# A minibinder on the strands and loops of a stress-response A/B barrel protein

A tyrosine near the target's C-terminus stood out in this site, meeting the starting binder through both packing and hydrogen bonds. The target was a stress-response A/B barrel domain-containing protein from Ustilaginomycotina, and the binder was a 65-residue miniprotein. All structures here were predictions, and every verdict on binding was computed from them, with nothing measured.

Target sequence: MPLIHIVLLKVKADIFEKGNGKDELVAKLDSLKELPIAKTNCQELSWGPPVYSERAKGWNYGLYTKFADKAAFEQYRDDEGHRSFVQTAITPNVDEVMAYDFEY

Starting binder sequence: MSVYIDFVPKEEAEKIAKELEEKYKGKAPALIFVWDENDKLLYVIKIDEDGNIHKGFPNPDYPAQ

Computed backbone of the complex, before any changes:
Amino acid sequence: MPLIHIVLLKVKADIFEKGNGKDELVAKLDSLKELPIAKTNCQELSWGPPVYSERAKGWNYGLYTKFADKAAFEQYRDDEGHRSFVQTAITPNVDEVMAYDFEY
Amino acid sequence: MSVYIDFVPKEEAEKIAKELEEKYKGKAPALIFVWDENDKLLYVIKIDEDGNIHKGFPNPDYPAQ
């Protein structure tokens, strides 16, 4: 069963609202698709902002990923390159993170 | 390709489900986050490019990222 893994970010206002390093962060986030594990295991991967920021409750950036099955997602989740990406590109730049998964 | 991300309260989602389908049909994947009055995320609606609707619910067994 395909698995959809969604990540929502509250990127720090200093970056996204005041523009301190916004373009650099977006480029770094976009680089997720270039990780070997992402190339191998992600059937779909895209980032985007909310359509209407006023009703997004502070969530200001999101990641959509699709995996062939749960095993492919678990390999991605546990991959050292992916975990390093999270610790270097995501964790320092956000106030909150939420993930949301479903199978169909 | 990009993803459309939108947030709607539960009352709006239940009242306008058909309108959300028509609003996002034919676009890149759309993710509609449905939340309650306490800012609790209840479920996600995915609308694919063909207009097919999929509902997802939180799965606590998966890590956050």

Each step made one substitution in the parent sequence, meaning the best binder up to that point, and was compared with it.

## The target's Lys57 loop and the strand beside it

The first step, Asp39Gln, changed a binder loop residue that lay against target Lys57 and formed a salt bridge with it. The variant ranked far lower and could not be placed reliably on the target. Glutamine can hydrogen-bond but is neutral, so the missing negative charge was the likely cost.

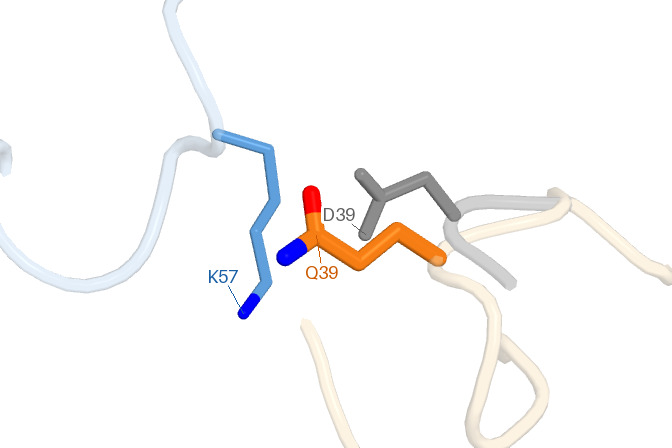
Asp39Gln is shown beside target Lys57, with the old side chain gray, the new one orange and the target blue. Only one of the repeated predictions is pictured each time, with dashes for its possible hydrogen bonds; the text counts only contacts that most of the models share.

Phe7Thr replaced a ring on the binder's first strand that touched target Leu8, Arg55, Ala56 and Trp59, while its backbone hydrogen-bonded to Arg55. Predicted binding was far worse, with no dependable pose. Threonine was probably too small to fill that space.

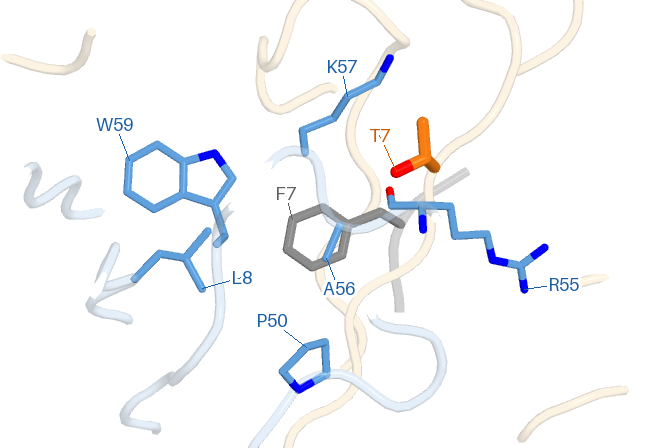
Phe7Thr is overlaid on the parent pose among target Leu8, Arg55, Ala56 and Trp59.

On the second strand, Phe33Trp enlarged a ring resting on target Ile6 and Leu8. This design ranked far lower, and its placement was uncertain. The larger indole may not have fitted against those aliphatic side chains.

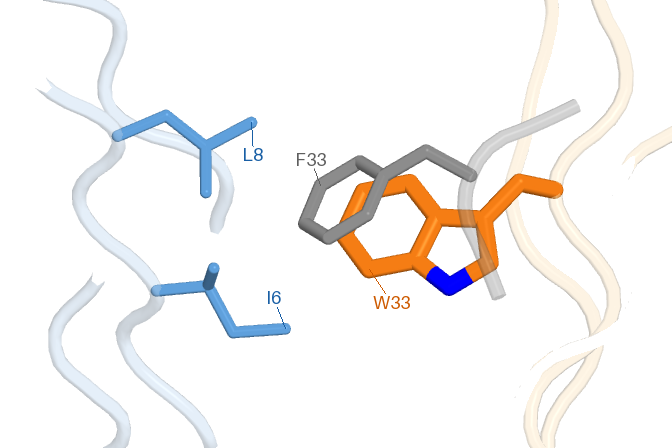
Phe33Trp is shown with target Ile6 and Leu8.

## The target's helix at Phe73

Tyr62Leu altered a binder loop residue that touched target Lys70, Phe73 and Asp101. The ranking hardly moved, and the parent sequence stayed. Leucine kept only the Asp101 contact, suggesting that the others contributed little.

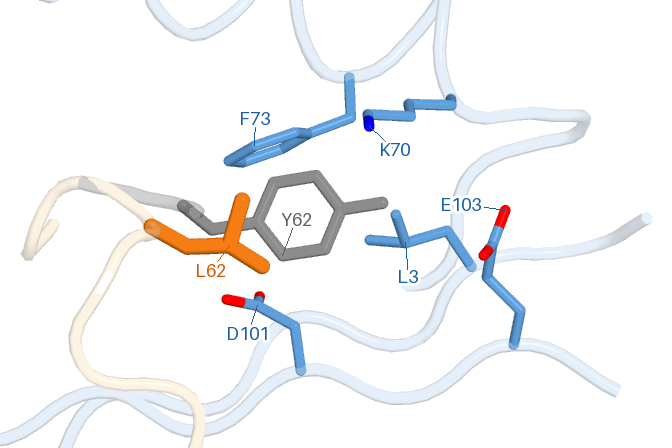
Tyr62Leu is shown near target Lys70, Phe73 and Asp101.

Tyr62Val put a shorter, branched residue in place of the same tyrosine. It too ranked about level and was not kept. Valine reached target Phe73 and Asp101, so neither the ring nor its hydroxyl appeared necessary.

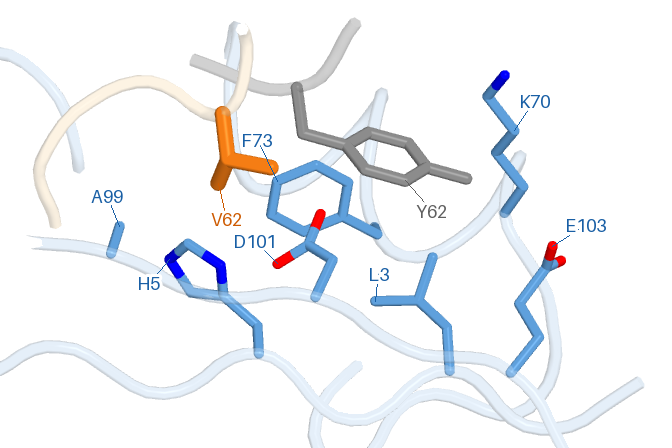
Tyr62Val is shown near target Lys70, Phe73 and Asp101.

## Along the target's sheet and adjoining loop

Phe7Tyr added a hydroxyl to the binder ring lying among target Leu8, Arg55, Ala56 and Trp59. The variant was predicted to bind worse and had no trustworthy pose. Burying a polar group in that largely nonpolar space may have been costly.

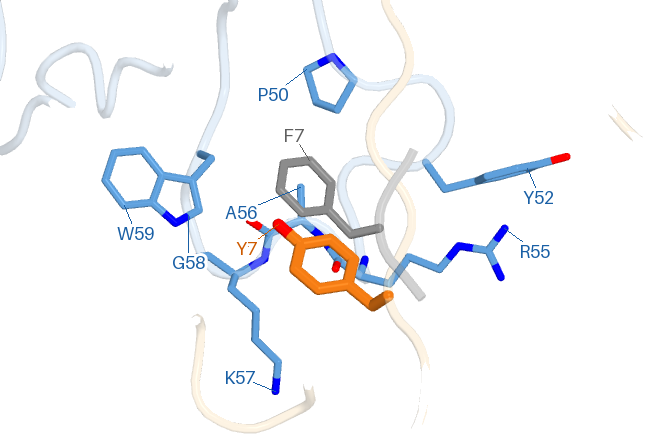
Phe7Tyr is overlaid on the parent pose near target Arg55, Ala56 and Trp59.

Ile5Val shortened a binder residue that contacted target Pro50 and Gly62 and shared a backbone hydrogen bond with Val51. It ranked lower, leaving the new contacts uncertain. Valine can make the same backbone bond, so looser side-chain packing was the likelier cause.

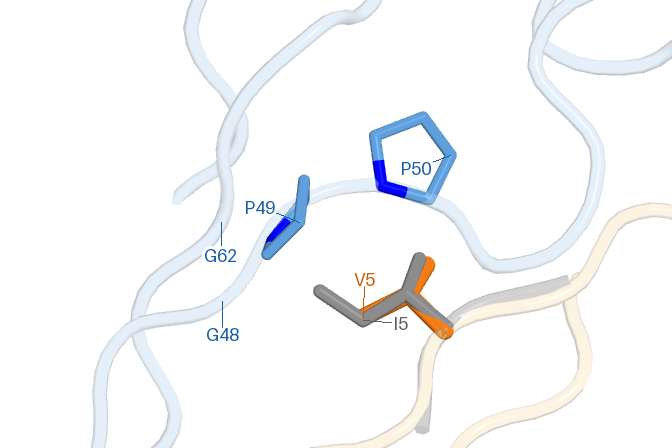
Ile5Val is shown with target Pro49, Pro50 and Gly62.

Gly56Asp added a side chain where the binder's fourth strand hydrogen-bonded through its backbone to target Tyr100. Predicted binding worsened, and no clear arrangement emerged. There may have been little room for a side chain, especially a charged one.

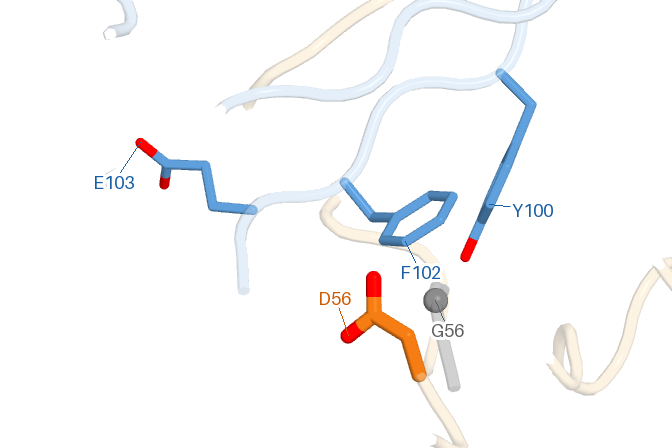
Gly56Asp is shown beside target Tyr100, Phe102 and Glu103.

In the binder's helix, Tyr24Ile replaced a residue that only grazed target Val51 and Tyr52. The design ranked lower and lacked a reliable pose. Such faint contacts did not explain the result, though the tyrosine may have supported the binder's own fold.

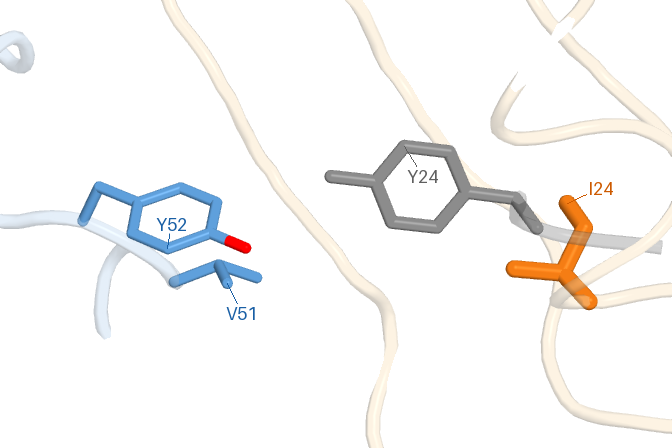
Tyr24Ile is overlaid on the parent pose near target Val51 and Tyr52.

Pro29Asp introduced a charge where the binder's second strand leaned on target Tyr64. It was predicted to bind worse, with its position on the target unresolved. A carboxylate probably made a poor partner for the aromatic ring, and nearby target Glu44 may have repelled it.

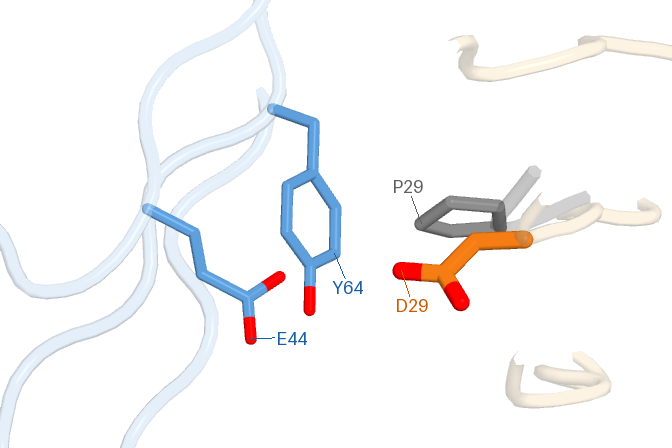
Pro29Asp is shown with target Glu44 and Tyr64.

Asp39Tyr exchanged the binder's salt-bridge partner for target Lys57 for an aromatic residue. The ranking fell sharply, and the complex could not be modelled with confidence. As with glutamine, a neutral side chain apparently could not stand in for the charge.

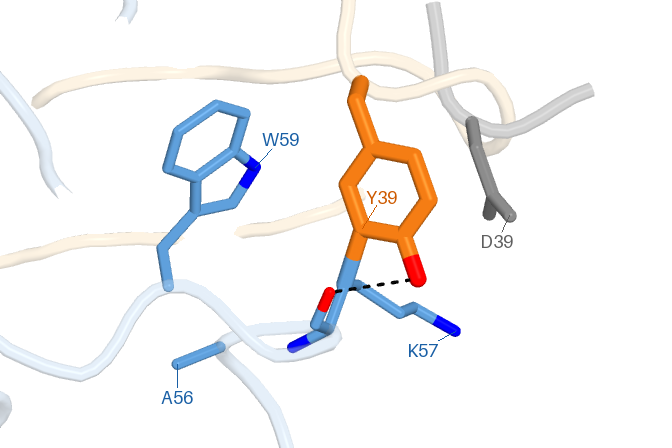
Asp39Tyr is shown near target Ala56, Lys57 and Trp59.

Phe7Glu put an acid in place of the ring contacting target Leu8, Arg55, Ala56 and Trp59. This variant ranked far lower, again without a dependable pose. Any attraction to Arg55 seemed insufficient to offset the lost packing. Tyrosine had been the least damaging replacement here, consistent with a preference for a nonpolar ring.

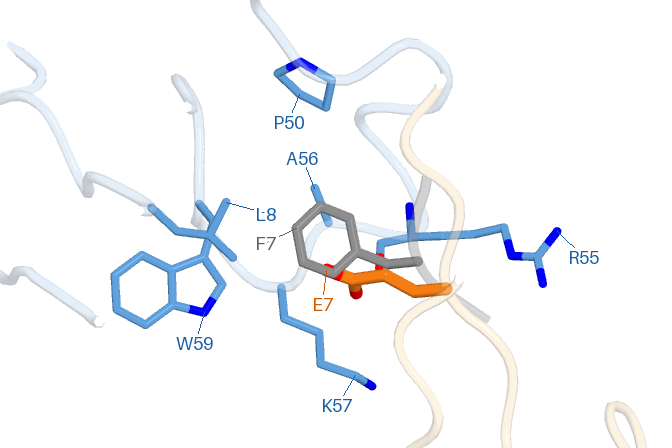
Phe7Glu is shown among target Leu8, Arg55, Ala56 and Trp59.

## Around target Tyr100 and Arg55

Pro58Asn changed a binder loop residue that rested against target Tyr100. The design was predicted to bind far better and became the parent sequence. Asn58 kept the packing, hydrogen-bonded through its backbone to Tyr100, and used its side chain to bond to the backbone of target Asp101. Proline has neither a backbone NH nor a polar side chain, which plausibly explained the gain.

Elsewhere, binder Val3 and Asp6 gained contacts with target Ser46 and Val51, respectively, while binder Lys46 lost its hydrogen bond to target Tyr104. One close pairing of like charges disappeared (binder Lys23 with target Arg55) and another appeared (binder Glu49 with target Glu44).

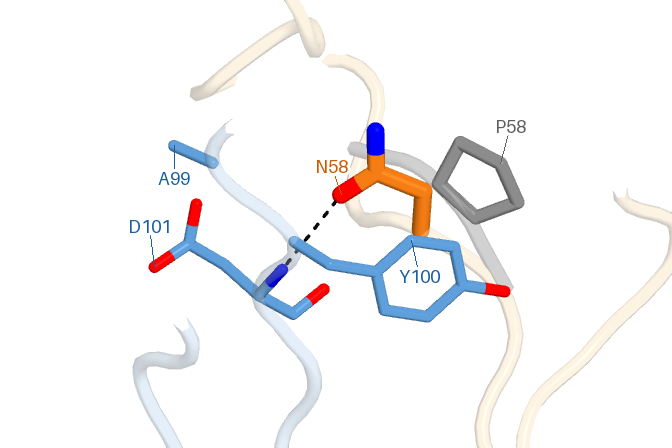
Pro58Asn is shown with target Ala99, Tyr100 and Asp101.

Asp6Glu lengthened a binder residue that touched target Val51 and Tyr52 and formed a salt bridge with Arg55. It ranked far below the new parent sequence and gave no reliable placement. Because the charge was unchanged, side-chain length and geometry probably mattered.

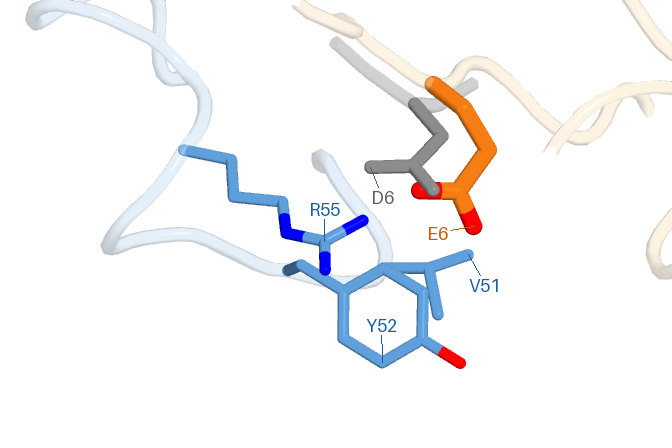
Asp6Glu is shown beside target Val51, Tyr52 and Arg55.

## The surface around target Tyr64

On the binder's third strand, Lys46Phe replaced a lysine lying against target Ile4, Tyr64 and Phe102. The variant ranked higher and was carried forward. Phenylalanine retained those contacts and added target Tyr104, and a ring likely suited this aromatic patch better than a flexible, charged chain.

Binder Lys23 also gained packing and a hydrogen bond with target Tyr52, and binder Gln65 reached target Val97. Meanwhile, binder Val3, Ile5 and Asp6 lost their respective contacts with target Ser46, Pro50 and Val51.

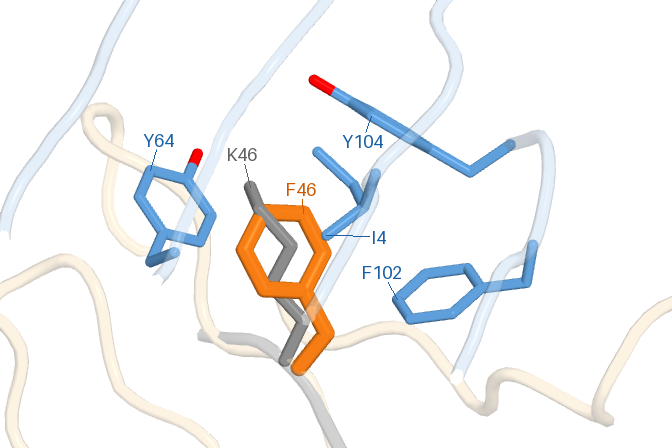
Lys46Phe is shown among target Ile4, Tyr64, Phe102 and Tyr104.

Near the binder's N-terminus, Ser2Lys changed a residue that only brushed target Ser46 and Trp47. Predicted binding was essentially unchanged, so serine stayed. The lysine merely skimmed Ser46, probably too peripheral to matter. A new backbone hydrogen bond from binder Met1 and packing from binder Val3, both with Ser46, brought no evident benefit.

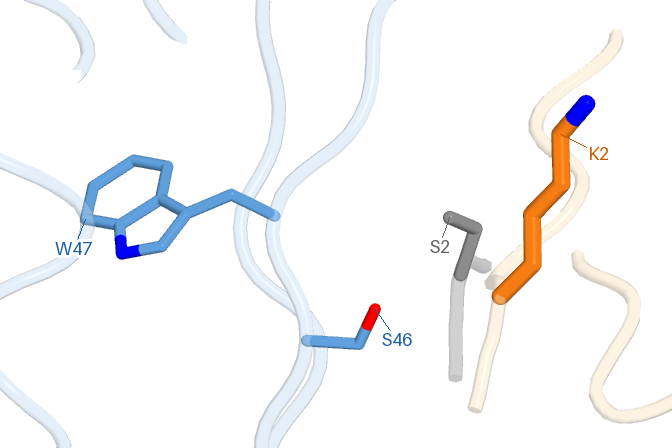
Ser2Lys is shown near target Ser46 and Trp47.

Pro29Ile replaced the binder proline on target Tyr64 with a branched hydrocarbon. This design was predicted to bind better and became the parent sequence. Isoleucine touched the same tyrosine. Binder Met1 and Val3 engaged target Ser46, binder Ile5 regained target Pro50, and binder Lys23 let go of target Tyr52. Unlike aspartate, isoleucine is nonpolar and favors strands, and either property may have helped.

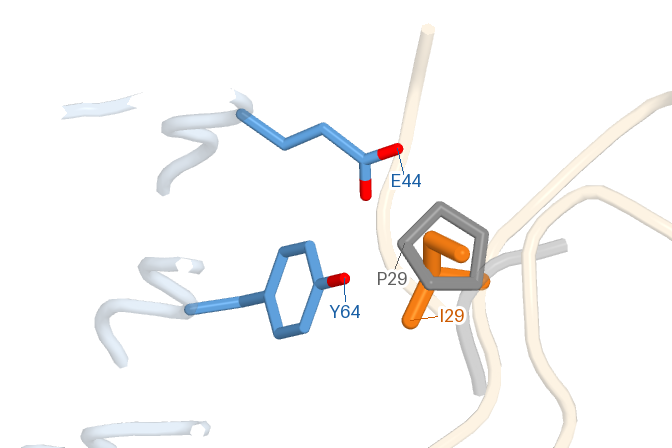
Pro29Ile is shown with target Glu44 and Tyr64.

## The whole interface

The best design combined Pro29Ile, Lys46Phe and Pro58Asn. It ranked far above the starting binder, and its interface was predicted with confidence.

Final binder sequence: MSVYIDFVPKEEAEKIAKELEEKYKGKAIALIFVWDENDKLLYVIFIDEDGNIHKGFNNPDYPAQ

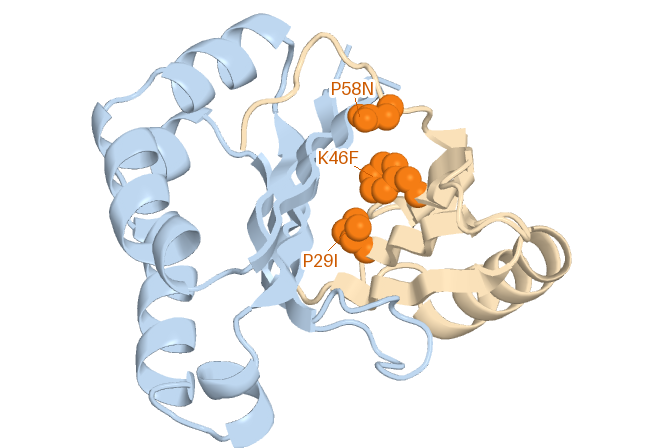
The final complex is shown with the target pale blue, the binder pale orange, and the side chains from Pro29Ile, Lys46Phe and Pro58Asn as orange spheres.

The predictions favored a binder with closely fitted nonpolar side chains: phenylalanine at 7 and 33 around target Leu8, phenylalanine at 46 and isoleucine at 29 around target Tyr64, and isoleucine at 5 by target Pro50. Around these they favored aspartates at binder positions 6 and 39, facing target Arg55 and Lys57, and asparagine at 58, bonding to target Tyr100 and Asp101. Binder Gly56 and Tyr24 were each preferred to the one alternative tried, whereas positions 2 and 62 tolerated their substitutions.

The predictions disfavored neutralizing binder Asp39, lengthening Asp6, placing polar groups at 7, or putting an acid at 29 or 56. Even conservative changes in size, shrinking Ile5 or enlarging Phe33, lowered predicted binding.